# Substitutions in a minibinder against a type I restriction endonuclease

The target was a type I restriction endonuclease from Pseudomonadota.

Target sequence: MENSANKLKIHTEHVAKMGVFCTTEETTKQALIMPLLDILGFTPYDPRKVKAEYSADFPGVKANERVDYALFCHDVPVMFIEAKSFSEQIDNHCPQLSRYFNSTPEVTISAITNGVEWRFFTDLKQKNIMDSTPFLKIRMDSLTHSDITQLFRFRYDKFKPEALRTLAE

Starting minibinder sequence: SIEEAAEAARNDEEFQELLREFGYRFSDNAVPVYDDDGEIEELFLEIDNPNSPFGSGSYYLTVEEISELREELEEALRRR

A model of the two together, with the target as the first chain:
């Protein structure tokens, strides 16, 4: 029984048990964030799908700025992710993430996470401008069946930005 | 349809008895996956294993995996 729904269930139990041992941003990324991306088909072993510490020289992006992960489908960026350590409280205000989102028209989904809470943002108020409030919040230590349905829209082979924006409305 | 197949499996008394013989049961829960038109393209049914010697747990199975499980349990029952 190796299907993605069972993998998410196992991951939920893993986050609930192991989150407290993630004392740094790096351990949070390694233990809680990358495993979820892998389950969704964005395997960290394929650098064409997941680019860690992604940086770009866009007008409006500050020097040496980067996002923690950029997810790609078929050489097109589809999502930016900013990570915090497990113990940090998520703040919707993330100017770095916003600058990357706003400078990259192909990307219409971004997320902020501490490995247990995930907040997802799109551009409902103004196209290509990251919203100030998330359209979806999910806790990985207590996934509901509805949460799993929503997470499956982010699978590599199912990722359709237009469908995700429709869900957000 | 996938929904009809899932409902038929969940309500099949013979299958329910077969599951019980091996310590399984359907739960009330399911995880639908939708296509762009809002139709279910994939459906995961939750099956509980509350009497497992390794601790209680639950599993998600597609309609196809449920059919495979039924065949496996029928074979296992014949061997008892």

All structures and outcomes were computed rather than measured, with binding judged by how a model scored the interface.

## V31N

The first variant, V31N, was far inferior by the score to the starting design, which remained the baseline. On binder strand 2, Val31 had packed against the target's His145, Ile148 and Thr149, whereas the variant could not be placed reliably. A polar amide was probably a poor substitute for a branched hydrocarbon against this helix.

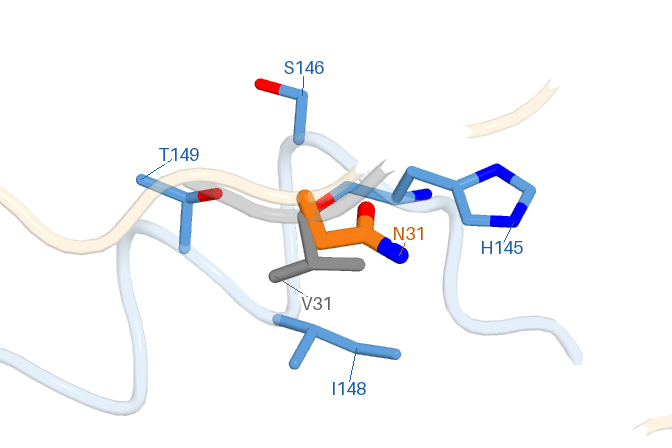
V31N laid onto the baseline pose, with the old side chain in gray, the new one in orange, and target His145, Ile148 and Thr149 in blue. Throughout, dashed lines are the polar contacts of just the one model drawn; the discussion ignores those that don't recur across predictions.

## S58T+L61F

Predicted binding was much weaker with S58T+L61F. On binder strand 4, Ser58 had grazed target Lys9, and Leu61 had rested against target Met1. Both replacements added bulk, but without a dependable model of the complex, neither could be singled out.

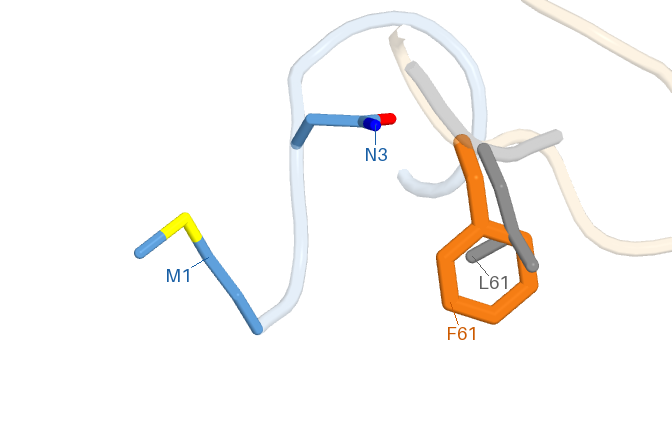
L61F beside target Met1 and Asn3.

## E42W

E42W had a large negative predicted effect. Glu42, on binder strand 3, had formed a salt bridge with target Arg155. Tryptophan removed the charge and introduced a bulky ring, either of which might explain why no convincing binding mode emerged.

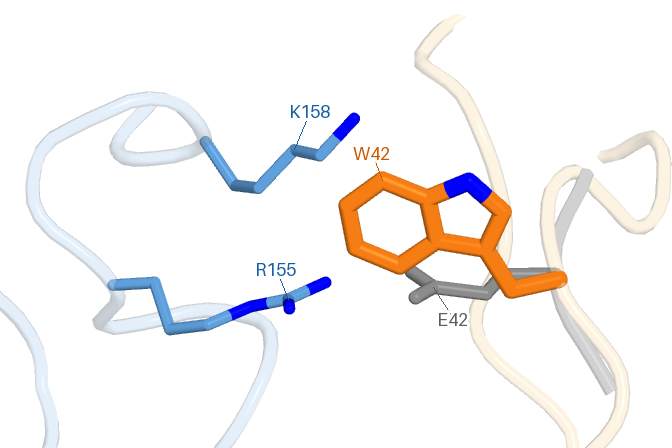
E42W superimposed on the baseline pose, near target Arg155 and Lys158.

## E41D+L61F

The E41D+L61F variant was superior by the score and became the baseline. On binder strand 3, the shorter Asp41 kept the salt bridge to target Lys158, while Phe61 packed against target Met1 as leucine had. A less flexible acid or a broader nonpolar surface may have helped, but their contributions were not separated.

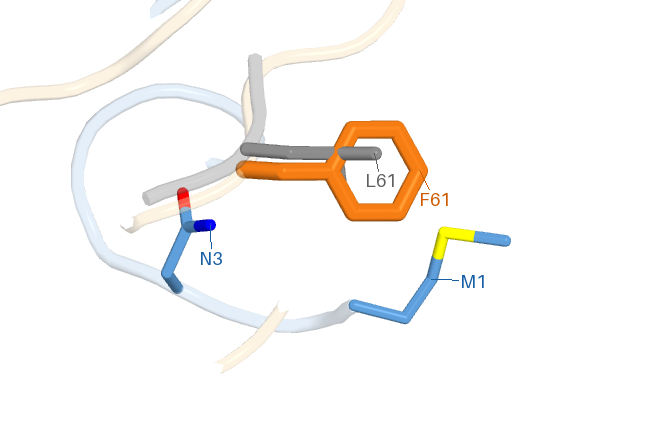
The L61F substitution with target Met1 and Asn3.

## P32N+E46M

Combining P32N+E46M made predicted binding much weaker. On binder strand 2, the backbone of Pro32 had hydrogen-bonded to target Thr149, which Asn32 scarcely reached. On strand 3, Met46 replaced the hydrogen bond from Glu46 to target His145 with simple packing. Binder Asn29 gained a hydrogen bond to that histidine, but this apparently did not compensate, and binder Val31 and Tyr34 also lost their packing against target Thr149.

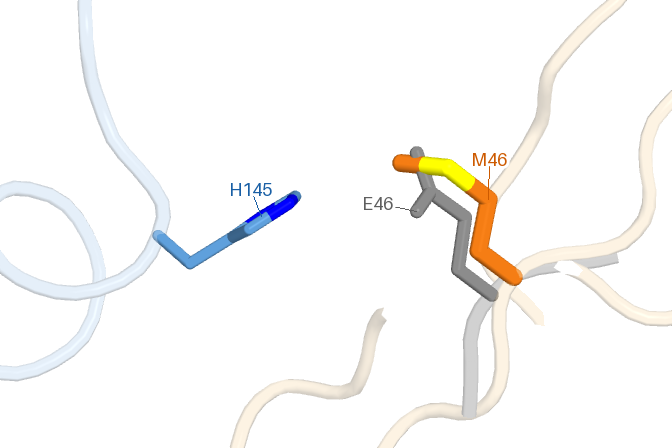
E46M next to target His145.

## S58T

On its own, S58T had a strongly negative predicted effect. Binder Thr58 preserved the backbone hydrogen bond that serine made to target Lys9 in this baseline, while binder Tyr60 lost its packing against target Ile148. So small a change in contacts did not readily explain the size of the decline.

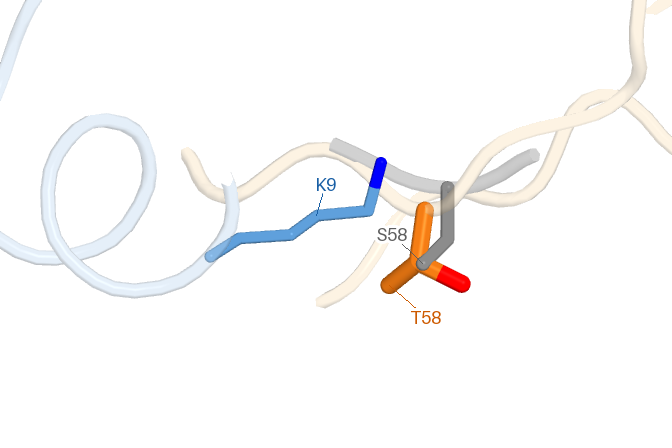
S58T alongside target Lys9.

## V31R+Y34W+Y59S+E65R

By the score, V31R+Y34W+Y59S+E65R was far inferior. In the baseline, binder Val31 lay against target His145, Ile148, Thr149 and Phe152, and binder Tyr34 also met Thr149. Binder Tyr59 brushed target Asn6, and Glu65, on binder helix 3, hydrogen-bonded to target Asn3. The variant had no reliable pose. A long, charged arginine at position 31 was one plausible cause among the four.

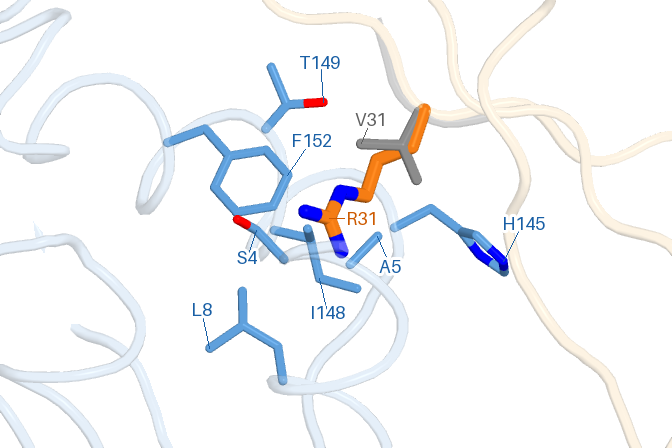
V31R overlaid on the baseline pose, among target residues including His145, Ile148, Thr149 and Phe152.

## F44W

With F44W, predicted binding became much weaker. Phe44, on binder strand 3, had bridged two parts of the target, touching Asn3 and Ala5 as well as Phe152. Tryptophan gave no trustworthy complex, suggesting that the site needed a ring of a particular size and shape.

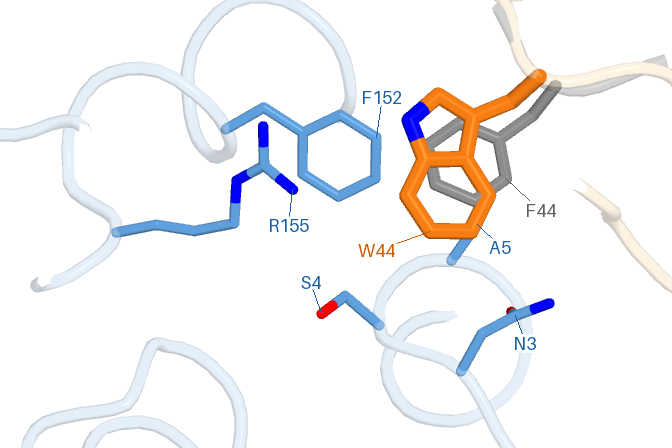
F44W amid target Asn3, Ala5 and Phe152.

## E46T

The predicted effect of E46T was strongly negative. Binder Glu46 had hydrogen-bonded to target His145, and with threonine the binder's placement became uncertain. The short, neutral side chain probably could not reproduce the reach and chemistry of glutamate.

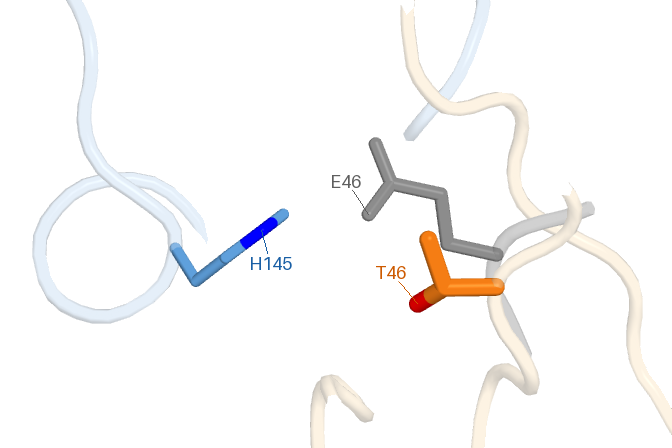
E46T near target His145.

## E46Q+F61I

The pair E46Q+F61I was inferior by the score. Binder Gln46 retained the hydrogen bond to target His145, though without a negative charge. Binder Ile61 only skimmed target Met1 and Asn3, where phenylalanine had packed against Met1, and binder Tyr60 lost its packing with target Ile148. Either the missing charge or the looser fit could have been responsible.

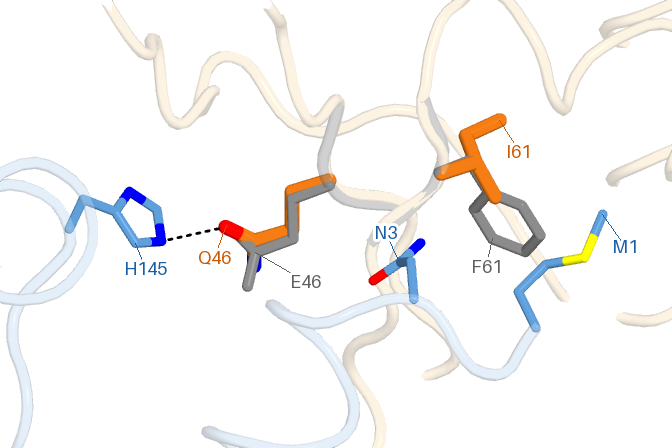
E46Q+F61I with target Met1, Asn3 and His145.

## V31Y+V33S+E42D+Y59D

Much weaker predicted binding followed from V31Y+V33S+E42D+Y59D. On binder strand 2, Val31 and Val33 had both leaned on target Phe152; one became much larger and the other small and polar. The variant also shortened the acid paired with target Arg155 and put a charge near target Asn6. No credible complex was obtained to distinguish these effects.

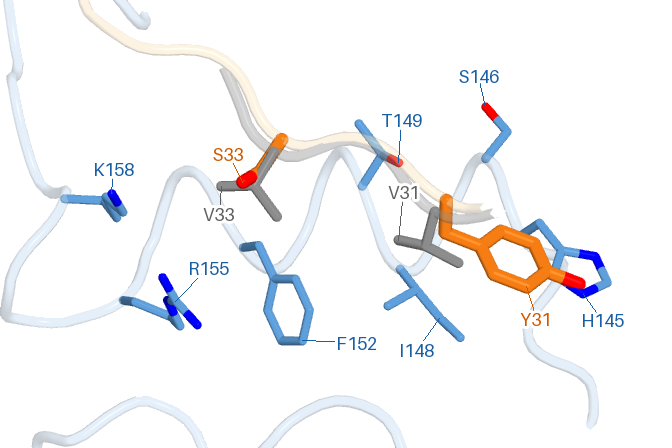
V31Y+V33S laid onto the baseline pose, with target His145, Ile148, Thr149 and Phe152.

## N29Y+V31H+V33I+E65K

N29Y+V31H+V33I+E65K proved far inferior by the score. Binder Asn29 and Val31 had both packed against target His145, and binder Val33 against target Phe152. Enlarging all three may have crowded strand 2, while E65K reversed the charge of a side chain that had hydrogen-bonded to target Asn3. The binding mode was unresolved, and so was the cause.

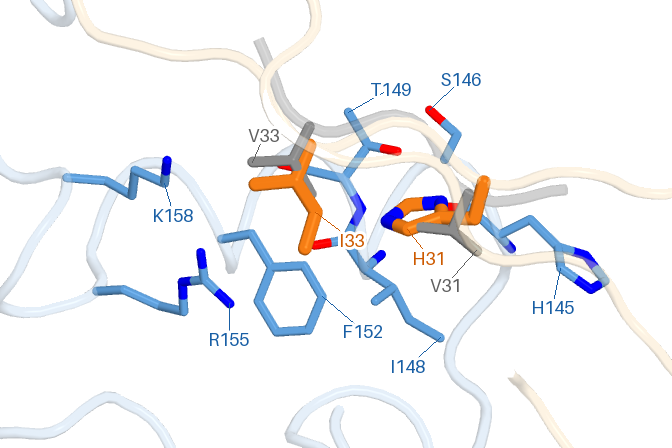
V31H+V33I superimposed on the baseline pose, near target His145, Ile148, Thr149 and Phe152.

## V33L

V33L had a negative predicted effect. Binder Leu33 packed against target Phe152 just as valine had, so the contacts offered no explanation. Valine's greater preference for β-strands may have mattered.

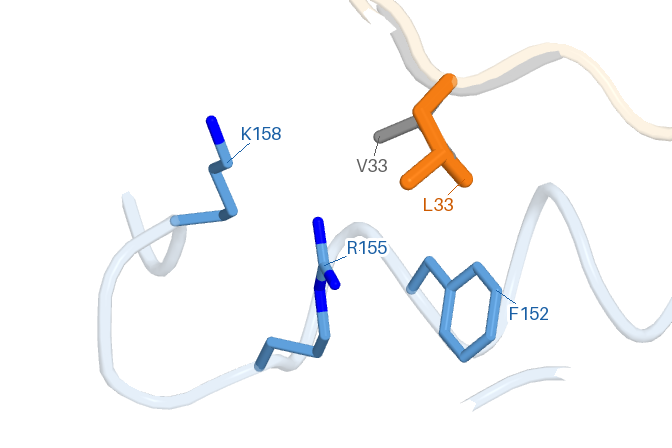
V33L beside target Phe152, Arg155 and Lys158.

## D36E+E46K+S58T+Y59E

For D36E+E46K+S58T+Y59E, predicted binding was much weaker. Asp36, in a binder loop, had rested against target Lys160, while binder Glu46, Ser58 and Tyr59 had met target His145, Lys9 and Asn6, respectively. The variant could not be positioned with confidence. S58T and the loss of Glu46 were reasonable suspects, since each had been unfavorable alone.

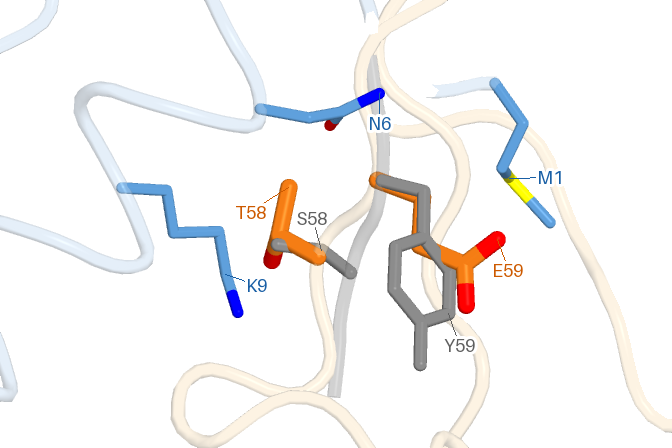
S58T+Y59E overlaid on the baseline pose, with target Met1, Asn6 and Lys9.

## V31I+G38D+P50L+S58T

Predicted binding was stronger with V31I+G38D+P50L+S58T, and all four substitutions entered the baseline. Binder Ile31 kept valine's packing against target His145, Ile148 and Phe152, but not Thr149. Binder loop positions 38 and 50 made no persistent target contact before or after, and Thr58 only grazed target Lys9, losing the backbone hydrogen bond.

Elsewhere, binder Val33 and Tyr34 gained packing against target Lys158 and Arg153, respectively, while binder Glu42 came close to the like-charged target Asp157. Binder Tyr60 again lost target Ile148, so that loss did not always mean a decline. The new packing along strand 2 may have outweighed the costs, but no single substitution could be credited. Notably, the combination accommodated S58T, which had fared badly alone.

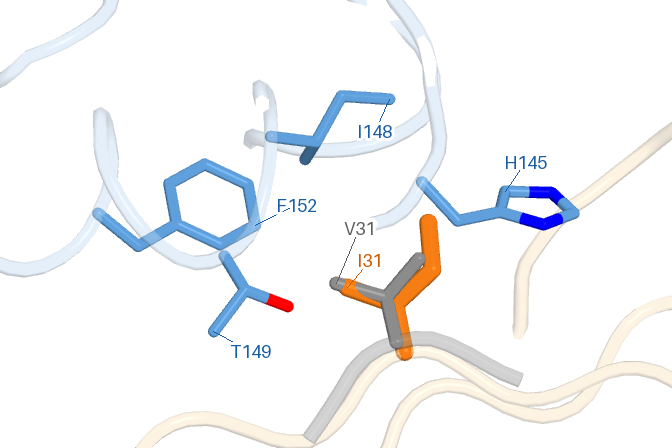
V31I against target His145, Ile148, Thr149 and Phe152.

## I31L

The I31L variant was far inferior by the score. Binder Ile31 had fitted against target His145, Ile148 and Phe152, yet its isomer leucine gave no reliable pose. Because size and hydrophobicity hardly changed, the result pointed to shape, particularly the β-branching shared by valine and isoleucine.

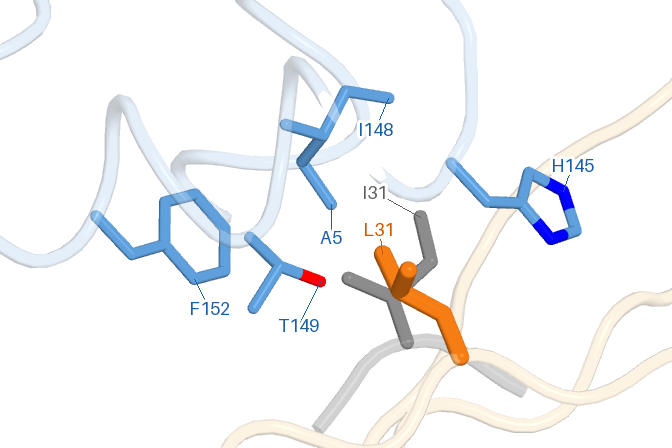
I31L among target Ala5, His145, Ile148, Thr149 and Phe152.

## F44S

A large negative predicted effect accompanied F44S. Serine removed the binder ring that had packed against target Asn3, Ala5 and Phe152, and no convincing complex remained. Taken with F44W, this suggested that phenylalanine filled a space too large for serine and too tight for tryptophan.

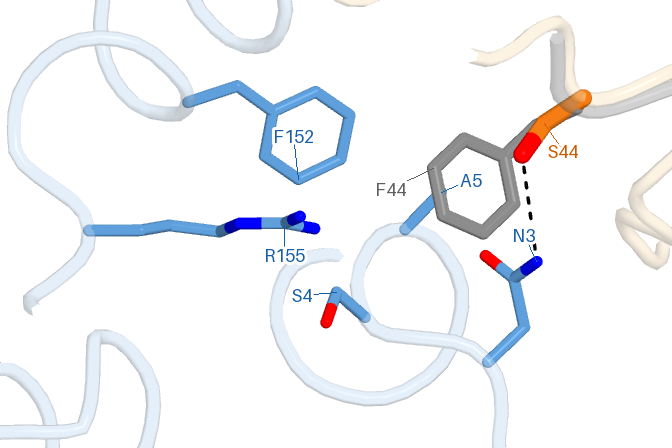
F44S with target Asn3, Ala5 and Phe152.

## G57E

G57E had a positive predicted effect and was retained. Neither glycine nor glutamate at this position on binder strand 4 made a lasting target contact. Binder Tyr60 gained packing against target Lys9, while binder Pro32 lost its backbone hydrogen bond to target Thr149. The benefit was presumably indirect, perhaps because replacing a flexible glycine steadied the strand.

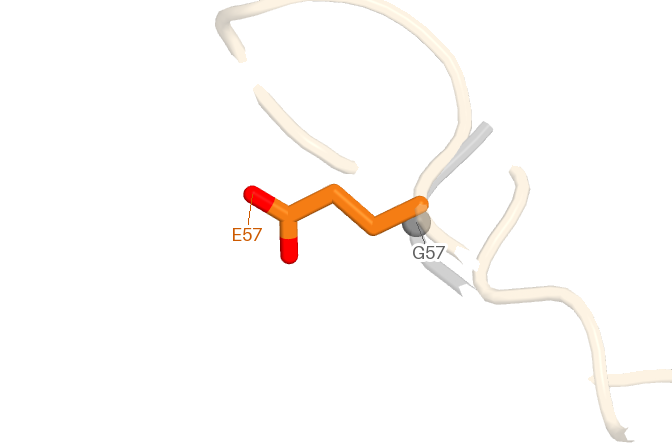
G57E, with no target residue near enough to be drawn.

## The final design

The best design overall carried V31I+G38D+E41D+P50L+G57E+S58T+L61F. It was far superior to the starting design by the score, and its interface was predicted with confidence. In this model binder Asp38, which had lacked a steady partner when introduced, formed a salt bridge with target Arg153.

Final sequence: SIEEAAEAARNDEEFQELLREFGYRFSDNAIPVYDDDDEIDELFLEIDNLNSPFGSETYYFTVEEISELREELEEALRRR

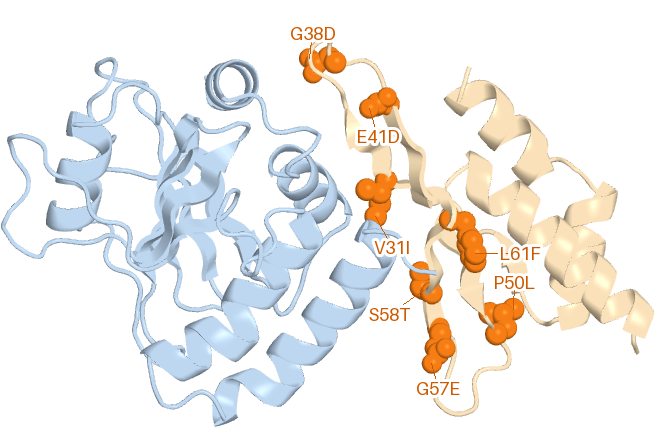
The whole final complex, with the target in pale blue, the binder in pale orange, and side chains that differ from the start as orange spheres.

## What the target wanted from a binder

The predictions favored a closely fitted nonpolar center. Binder position 31 suited valine or isoleucine against target His145, Ile148 and Phe152, with valine preferred at 33 and phenylalanine at 44. Binder Tyr60, never varied, linked the target's N-terminal region to its His145 through packing and hydrogen bonds. Binder Phe61 covered target Met1, although it was tested only in combinations.

Around this center, the favored designs carried acidic side chains. Binder Glu46 and Glu65 hydrogen-bonded to target His145 and Asn3, respectively, and binder Asp38, Asp41 and Glu42 paired with target Arg153, Lys158 and Arg155. Glutamate was also preferred to glycine at binder position 57, outside the direct contacts.

The clearest choices to avoid, according to the predictions, were asparagine or leucine at binder position 31, leucine at 33, tryptophan at 42, tryptophan or serine at 44, and threonine at 46. Threonine at 58 depended on its context. At the center, even conservative substitutions could weaken predicted binding, so side-chain shape appeared to matter as much as chemical class.